Designing a minibinder against a Dyella DUF6916 family protein

The target is a DUF6916 family protein from Dyella: MLDLRFEHFADHVHKDFTAATEQGHTSFTLISAESLSEETPVNLTRPPFVLTFHNRSETLFPQNLYAMQHPELGTVDIFLVPVERGELGFVYQAVFN

The starting binder, our first template: SEPLFDPRRRVNFIEKVLEAEDDEVEDVFEEFGEKDESFRRILRAIREAVREKGLKEEILEEARELKRRGATRVEANSLMQELVELIQ

Here is the predicted structure of the unmutated complex.
Amino acid sequence: MLDLRFEHFADHVHKDFTAATEQGHTSFTLISAESLSEETPVNLTRPPFVLTFHNRSETLFPQNLYAMQHPELGTVDIFLVPVERGELGFVYQAVFN
Amino acid sequence: SEPLFDPRRRVNFIEKVLEAEDDEVEDVFEEFGEKDESFRRILRAIREAVREKGLKEEILEEARELKRRGATRVEANSLMQELVELIQ
């Protein structure tokens, strides 16, 4: 998906996105969405934003492009980077330019 | 929570992946502990795309600028996202 926008995710904070991995299906919960600019910067095609996901699994999923399934959004491809270990599982960041 | 991400190390990794010759890039993956074969394939595709589009020096200068000003986590991940988009 090439034109994902902040508004696609803003109403889905605290919702689960499901991805298939080599270890089977896993759930990433969207825990925050943050707009980085209200306007589209000259060098970008959309206002940039950041999504933060949490996964309760003790497996650290590697940075990769994940095909995420959401009941309302359908399939969206999101590049995730693990950025923190939580008390349970791990926290992942996705940056959209 | 406990951090897993170092923005400067991330920018250094990107620089080294793009600077490496074809017979050196696997050593860079080992040096930075990048073990996932799926992501290694993405990185190799990024190297090819950067070469085809003539973007290597432009991206390396962007990386050097981030290092000079002290990249944040978001900025370092934004650079990687830019590269991933070259192959999408």

Every structure here, like every gain, loss or tie, is a computational estimate rather than a measurement.

Q: Trial 1 swaps binder Glu2 to Arg, Pro3 to Glu and Phe39 to Trp. Glu2 pairs backbones with target Arg85, Pro3 makes little contact, and Phe39 rests on target Gln63 and Phe79. Are the swaps tolerated without loss of predicted affinity?

A: No, predicted affinity falls. Trp39 keeps target Phe79 and trades Gln63 for Asn64, but the binder's N-terminal loop loses its hydrogen bonds to target Val83, Glu84 and Arg85, a possible cause.

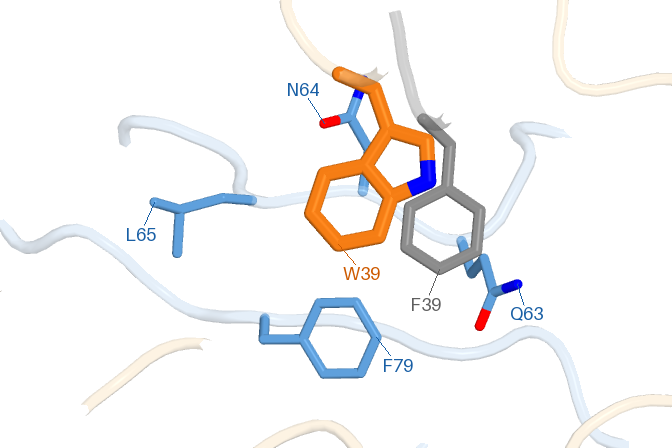
Phe39 to Trp near target Gln63, Asn64 and Phe79, with the old side chain gray, the new orange and the target blue. Only one of the repeated predictions is pictured each time, with dashes for its possible hydrogen bonds; the text follows the consensus of the predictions, so the two can differ.

Q: Trial 2 swaps Leu4 to Met and Val74 to Ala. Leu4 lies against target Val83, Glu84, Arg85 and Phe90; Val74 meets target Val50 and Val95. How would you characterise the impact on the modelled bound state?

A: It is greatly destabilised, with no reliable pose. Flexible methionine and small alanine may fill these largely hydrophobic sites poorly.

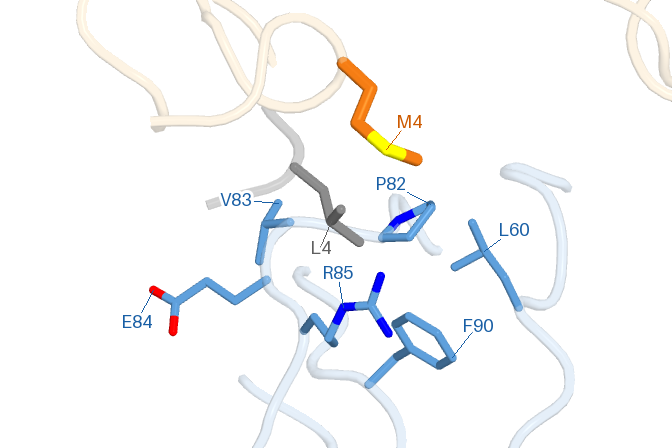
Leu4 to Met, superimposed near target Val83 and Phe90.

Q: Trial 3 swaps Glu2 to Gln, at the backbone link to target Arg85, and Val84 to Thr, against target Phe79. Can you tell me whether this improves or worsens predicted binding?

A: It worsens it greatly. Both contacts survive, though binder Glu34 loses its hydrogen bond to target Gln63. A hydroxyl may suit the aromatic ring poorly, but the contacts hardly explain so large a drop.

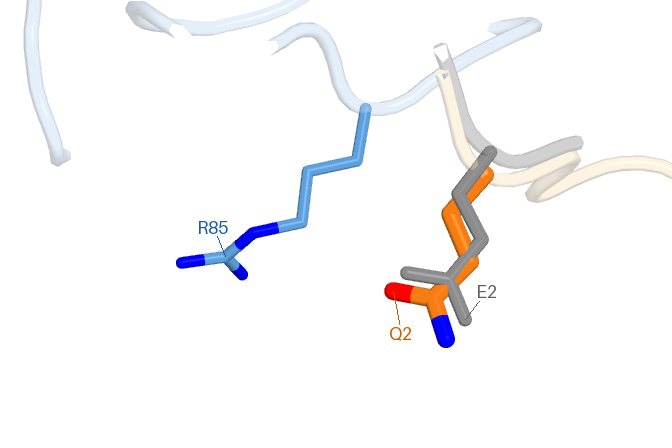
Glu2 to Gln beside target Arg85.

Q: Trial 4 swaps Glu2 to Gln and Asn77 to Thr. Glu2 bonds to target Arg85, while Asn77 covers target Val81 and hydrogen-bonds to Gln93. Up, down or flat for predicted binding?

A: Sharply down. Both bonds remain, but Thr77 leaves target Val81 for Val95, and binder Arg10 releases target Gln63. Uncovering Val81 may be costly.

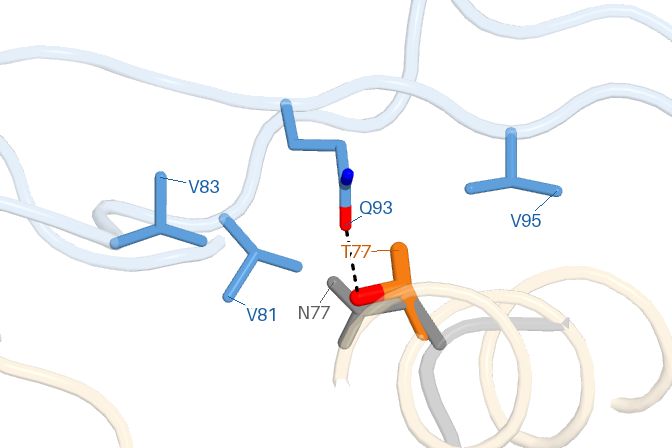
Asn77 to Thr among target Val81, Gln93 and Val95.

Q: Trial 5 swaps Phe5 to Val, Arg10 to Tyr and Glu61 to Arg. Phe5 covers target Val81 and Val83, Arg10 hydrogen-bonds to target Gln63, and Glu61 has no steady partner. Could you let me know whether this is predicted to hurt the interaction?

A: Yes, it likely hurts. Tyr10 keeps the bond, but Val5 only grazes target Pro82, perhaps too short to replace the ring.

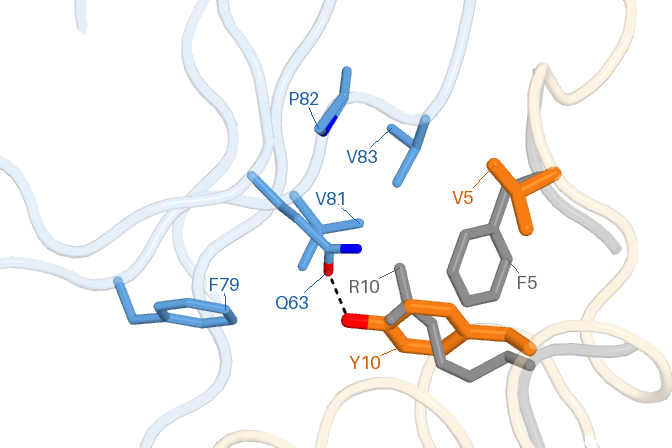
Arg10 to Tyr and Phe5 to Val near target Gln63, Val81 and Val83.

Q: Trial 6 swaps Glu82 to Lys and Glu85 to Asn. Glu82 skims target Asn97, and Glu85 forms a salt bridge with target Arg46. How is the variant predicted to fare against the template?

A: It fares better and becomes the template. Lys82 still makes little contact, while Asn85 hydrogen-bonds to target Asn97, backbone included. Binder Asp36 and Val74 also gain target Asn64 and Leu36, respectively. An amide can both donate and accept hydrogen bonds, which may outweigh the salt bridge, though neither swap is tested alone.

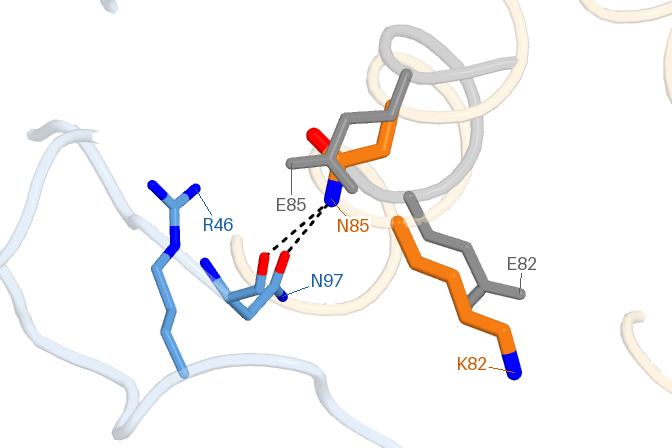
Glu85 to Asn and Glu82 to Lys near target Arg46 and Asn97.

Q: Trial 7 swaps Ser38 to Glu, Gln81 to Asp and Gln88 to Trp. Ser38 hydrogen-bonds to target Asn64, Gln81 lies on target Val95 and Asn97, and Gln88 brushes target Leu65. Does predicted affinity hold?

A: No, it drops steeply. Trp88 settles on target Leu65, but Glu38 loses its bond. Asp81 leaves target Val95 and bonds to Asn97, apparently displacing binder Asn85 from that partner.

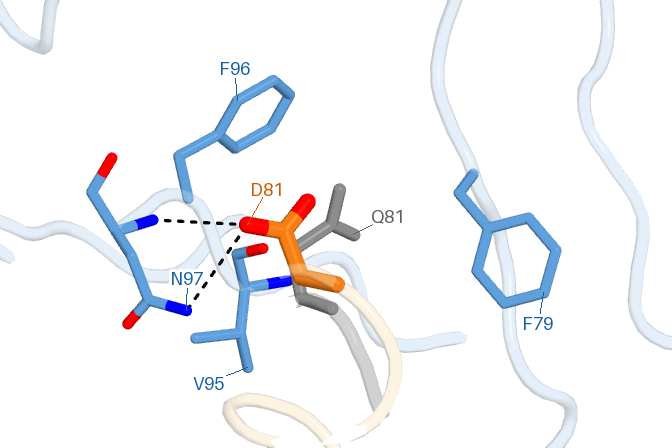
Gln81 to Asp near target Val95 and Asn97.

Q: Trial 8 swaps Phe5 to Leu and Arg73 to Tyr. Phe5 covers target Val81 and Val83; Arg73 touches target Val83 and pairs with Glu84. What happens to the modelled bound state?

A: It is strongly destabilised. Tyr73 bonds to the backbone of target Val83 but cannot form a salt bridge, and Leu5 shifts from target Val81 to Pro82. The N-terminal loop sheds its hydrogen bonds, perhaps for want of support.

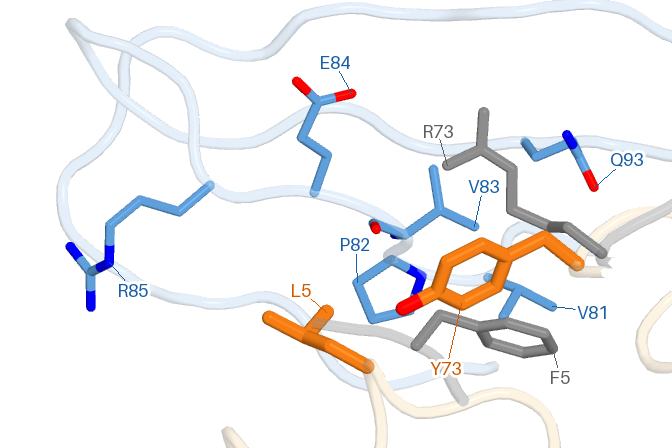
Phe5 to Leu and Arg73 to Tyr near target Val81, Val83 and Glu84.

Q: Trial 9 swaps Glu2 to Gln, Pro3 to Leu and Asp36 to Asn. Glu2 bonds to target Arg85, and Pro3 makes little contact. Asp36 touches target Pro62 and bonds to Asn64, near the like charge of Glu22. Does predicted binding improve or worsen?

A: Neither; it looks neutral, and the template stays. Asn36 keeps both contacts without the charge. The loop loses hydrogen bonds again, but Phe5 spreads onto target Pro82, Glu84 and Phe90, so gains and losses may cancel.

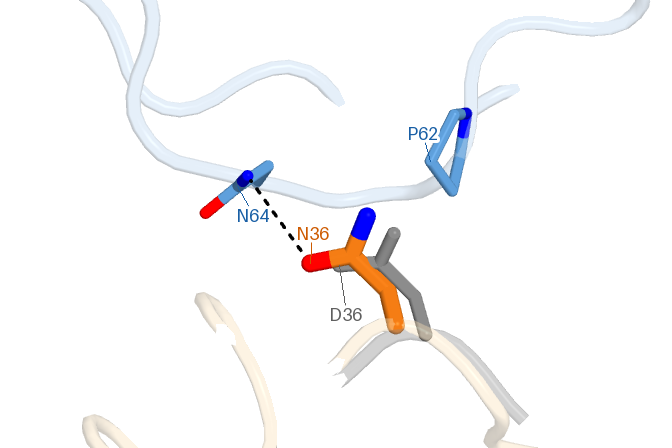
Asp36 to Asn beside target Pro62 and Asn64.

Q: Trial 10 swaps Pro3 to Val, Val74 to Gln and Ser78 to Arg. Pro3 skims the target, Val74 meets its Leu36 and Val50, and Ser78 makes a backbone hydrogen bond to its Asn97. Is predicted binding up, down or flat?

A: Far down, with no dependable pose. A polar amide may suit the hydrophobic patch badly, and arginine may crowd a space that fits serine.

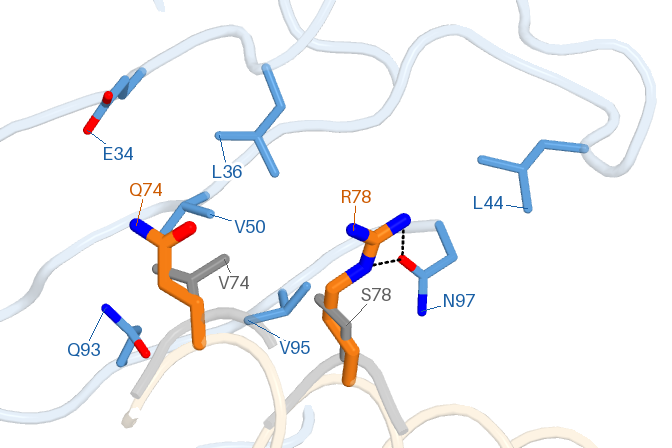
Val74 to Gln and Ser78 to Arg near target Leu36, Val50 and Asn97.

Q: Trial 11 swaps Phe5 to Leu, Gln81 to Leu and Gln88 to Met. Phe5 covers target Val81 and Val83, Gln81 lies on target Val95 and Asn97, and Gln88 brushes target Leu65. Is this likely to hurt the modelled interaction?

A: Yes, badly. Leu81 turns to target Phe79, Met88 finds no partner, and Leu5 again leaves target Val81 as the loop's hydrogen bonds break. Hydrophobicity alone seems insufficient without the matching shape.

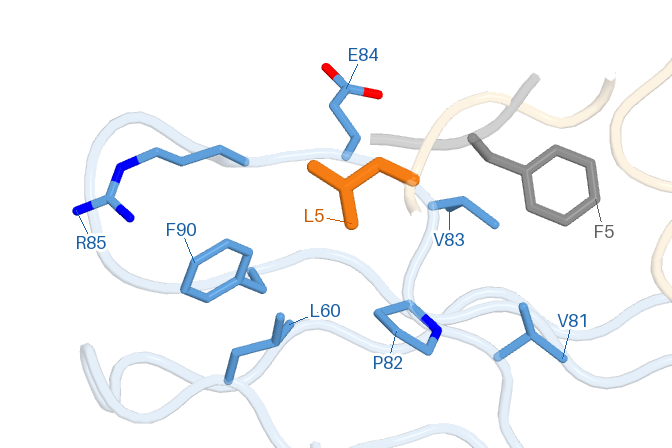
Phe5 to Leu near target Val81, Pro82 and Val83.

Q: Trial 12 swaps Ser1 to Tyr, Arg10 to Asn and Gln81 to Tyr. Ser1 and Arg10 hydrogen-bond to target Glu84 and Gln63, respectively; Gln81 lies on target Val95 and Asn97. How does the variant fare?

A: It is predicted to fare much worse. Asn10 keeps its bond, and Tyr81 reaches target Arg46, Phe79, Val95 and Phe96. Yet Tyr1 makes no steady contact and the loop's backbone pairing disappears, losses that may outweigh the added packing.

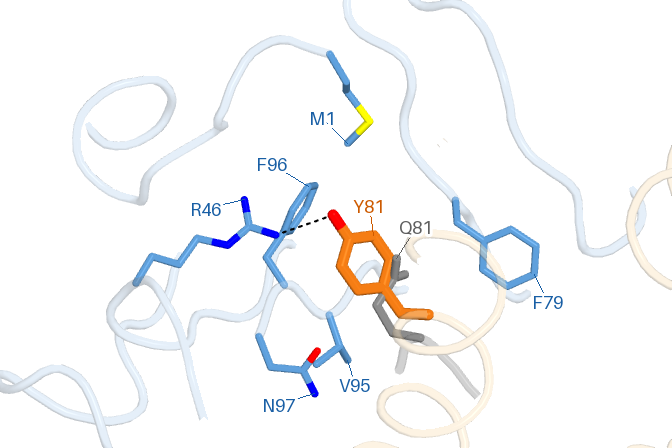
Gln81 to Tyr among target Arg46, Phe79, Val95 and Phe96.

Q: Trial 13 swaps Glu2 to Ser, at the link to target Arg85, and Phe5 to Ala, over target Val81 and Val83. Is this tolerated without loss of predicted affinity?

A: No, the predicted loss is large. Neither new residue holds the target, and binder Ser1 and Leu4 lose their hydrogen bonds. Removing the ring plausibly deprives the loop of an anchor.

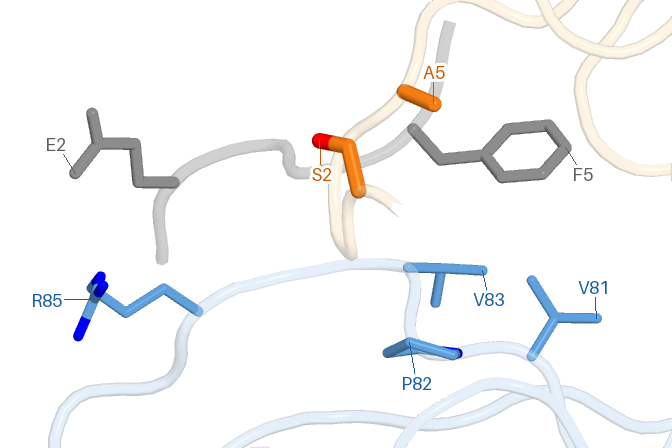
Phe5 to Ala and Glu2 to Ser near target Val81, Val83 and Arg85.

Q: Trial 14 swaps Glu2 to Arg, beside target Arg85, and Gln81 to Met, on target Val95 and Asn97. How would you characterise the effect on the modelled bound state?

A: It is destabilised. Met81 keeps both partners and adds target Phe79. Arg2 keeps the backbone bond but brings a positive charge close to target Arg85, so repulsion may contribute.

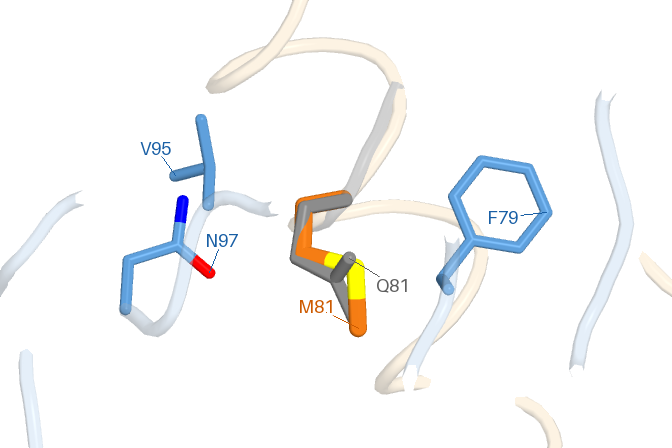
Gln81 to Met among target Phe79, Val95 and Asn97.

Q: Trial 15 swaps Phe39 to Met, Val74 to Ile and Asn77 to Leu. Phe39 rests on target Gln63 and Phe79, Val74 on target Leu36 and Val50, and Asn77 on target Val81, with a hydrogen bond to Gln93. Can you tell me which way predicted binding moves?

A: It improves, and this variant becomes the template. All three keep their partners, although Leu77 now simply leans on target Gln93, which bonds to binder Arg73 instead. Modest aliphatic side chains probably fit this hydrophobic sheet more snugly, but the credit cannot be divided.

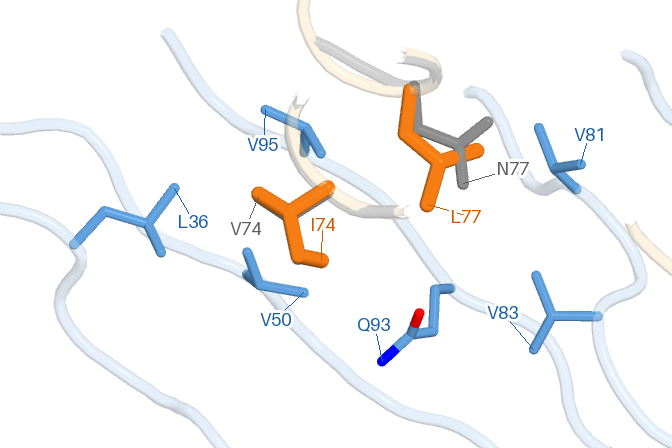
Asn77 to Leu and Val74 to Ile near target Leu36, Val50, Val81 and Gln93.

Q: Trial 16 swaps Pro3 to Ile, Leu77 to Trp and Met80 to Arg. Pro3 skims the target, Leu77 covers its Val81 and Gln93, and Met80 its Phe79. Up, down or flat for predicted binding?

A: Steeply down, and no convincing pose emerges. Tryptophan may be too bulky here, and arginine would put charge against a hydrophobic patch.

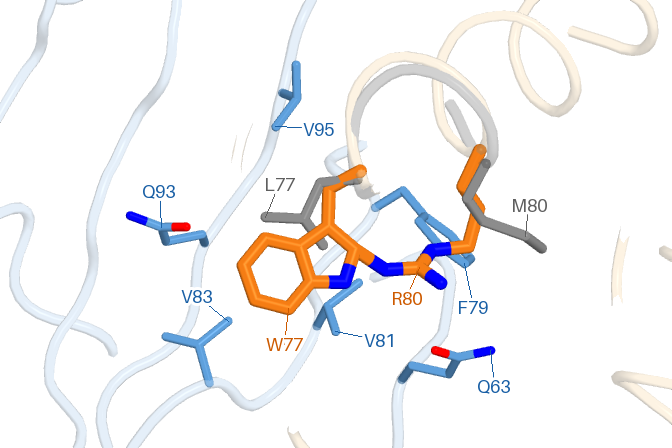
Leu77 to Trp and Met80 to Arg near target Phe79, Val81 and Gln93.

Q: Trial 17 swaps Phe5 to Arg and Ile42 to Tyr. Phe5 covers target Val81 and Val83, while Ile42 grazes target Asn64 and Leu65. Could you let me know whether this is expected to hurt the interaction?

A: Yes, it likely does, and the binder adopts a different pose. Arg5 forms a salt bridge with target Glu84, and Tyr42 meets target Leu60, Gln63 and Pro82. These contacts apparently fail to repay the original fit.

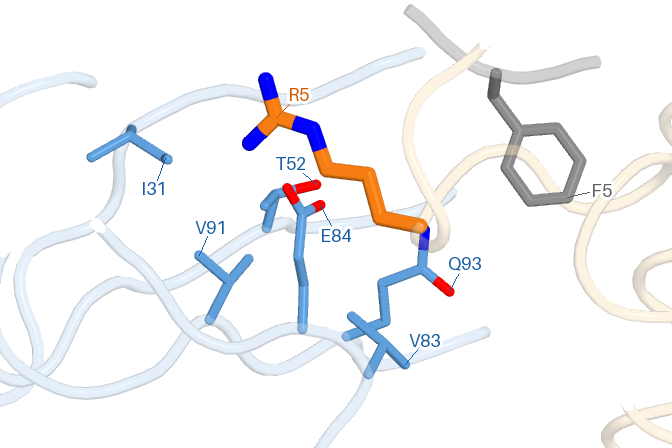
Phe5 to Arg, superimposed near target Val83, Glu84 and Gln93.

Q: Trial 18 swaps Glu2, Leu77 and Ser78 each to Tyr. Glu2 bonds to target Arg85, Leu77 covers target Val81 and Gln93, and Ser78 bonds to target Asn97. Could you briefly describe how the variant fares?

A: It is predicted to fare far worse, with no trustworthy pose. Adjacent rings may keep the binder's helix from lying against the sheet.

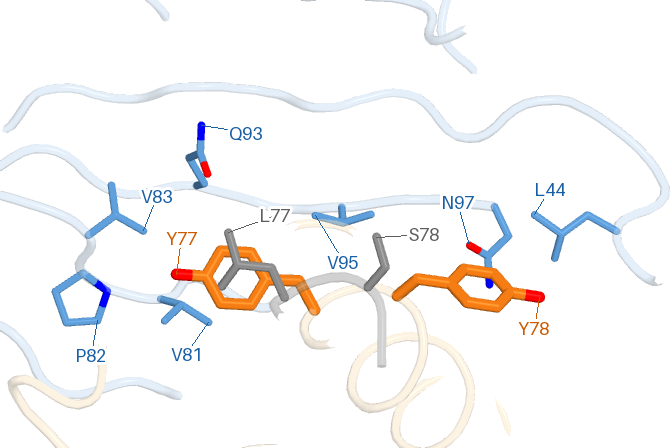
Leu77 to Tyr and Ser78 to Tyr near target Val81, Gln93 and Asn97.

Q: Trial 19 swaps Glu2 to Gln and Leu4 to Ile. Glu2 pairs backbones with target Arg85; Leu4 does so with target Val83 and also touches Leu60, Glu84, Arg85 and Phe90. Is predicted affinity preserved?

A: Yes, it is about unchanged, and the template stays. Both backbone bonds persist, and Ile4 trades target Arg85 for Pro82, so either branched side chain seems to serve.

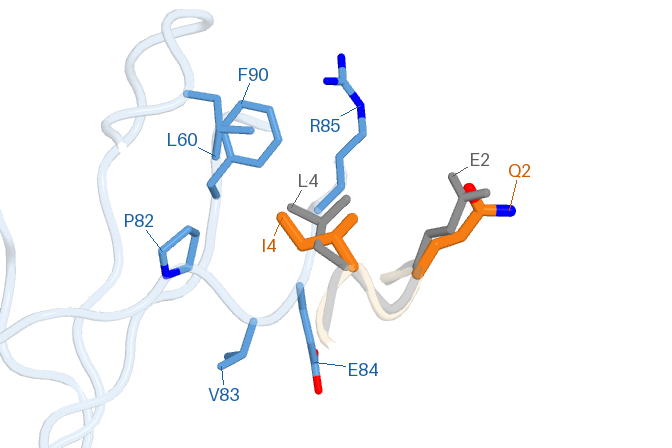
Leu4 to Ile and Glu2 to Gln near target Pro82, Val83, Arg85 and Phe90.

The best design comes from trial 15 and carries Met39, Ile74, Leu77, Lys82 and Asn85. It is predicted to bind far better than the start, with a confidently modelled interface: SEPLFDPRRRVNFIEKVLEAEDDEVEDVFEEFGEKDESMRRILRAIREAVREKGLKEEILEEARELKRRGATRIEALSLMQKLVNLIQ

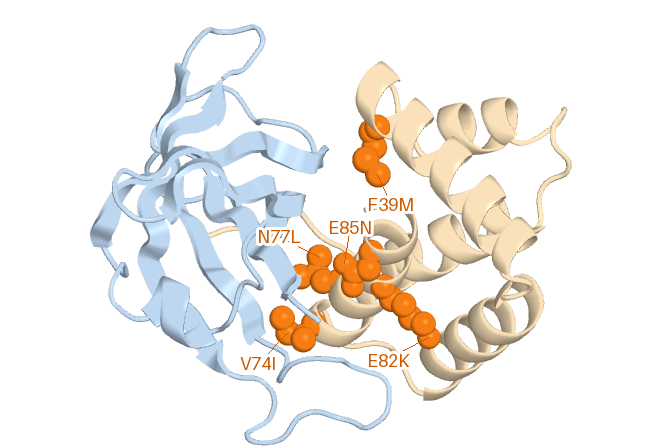
The final complex, target pale blue and binder pale orange, with changed side chains as orange spheres.

What does this target want? Because the swaps came in groups, each preference is an inference. The predictions favor a binder loop paired with the backbone of target Val83 and Arg85, with Leu or Ile at position 4 and Phe at 5. Across the target's sheet they favor medium-sized hydrophobic side chains: Ile74 on target Leu36 and Val50, Leu77 on target Val81, and Met39, Met80 and Val84 around target Phe79, with Gln81 over target Val95. Polar partners complete the interface: Arg73 for target Glu84 and Gln93, Asn85 and a small Ser78 for target Asn97, and Asp36 and Ser38 for target Asn64.

The predictions disfavor replacing binder Phe5 or Gln81, rings at 77, bulk at 78, a small or polar residue at 74, polarity at 80 or 84, and a positive charge at 2.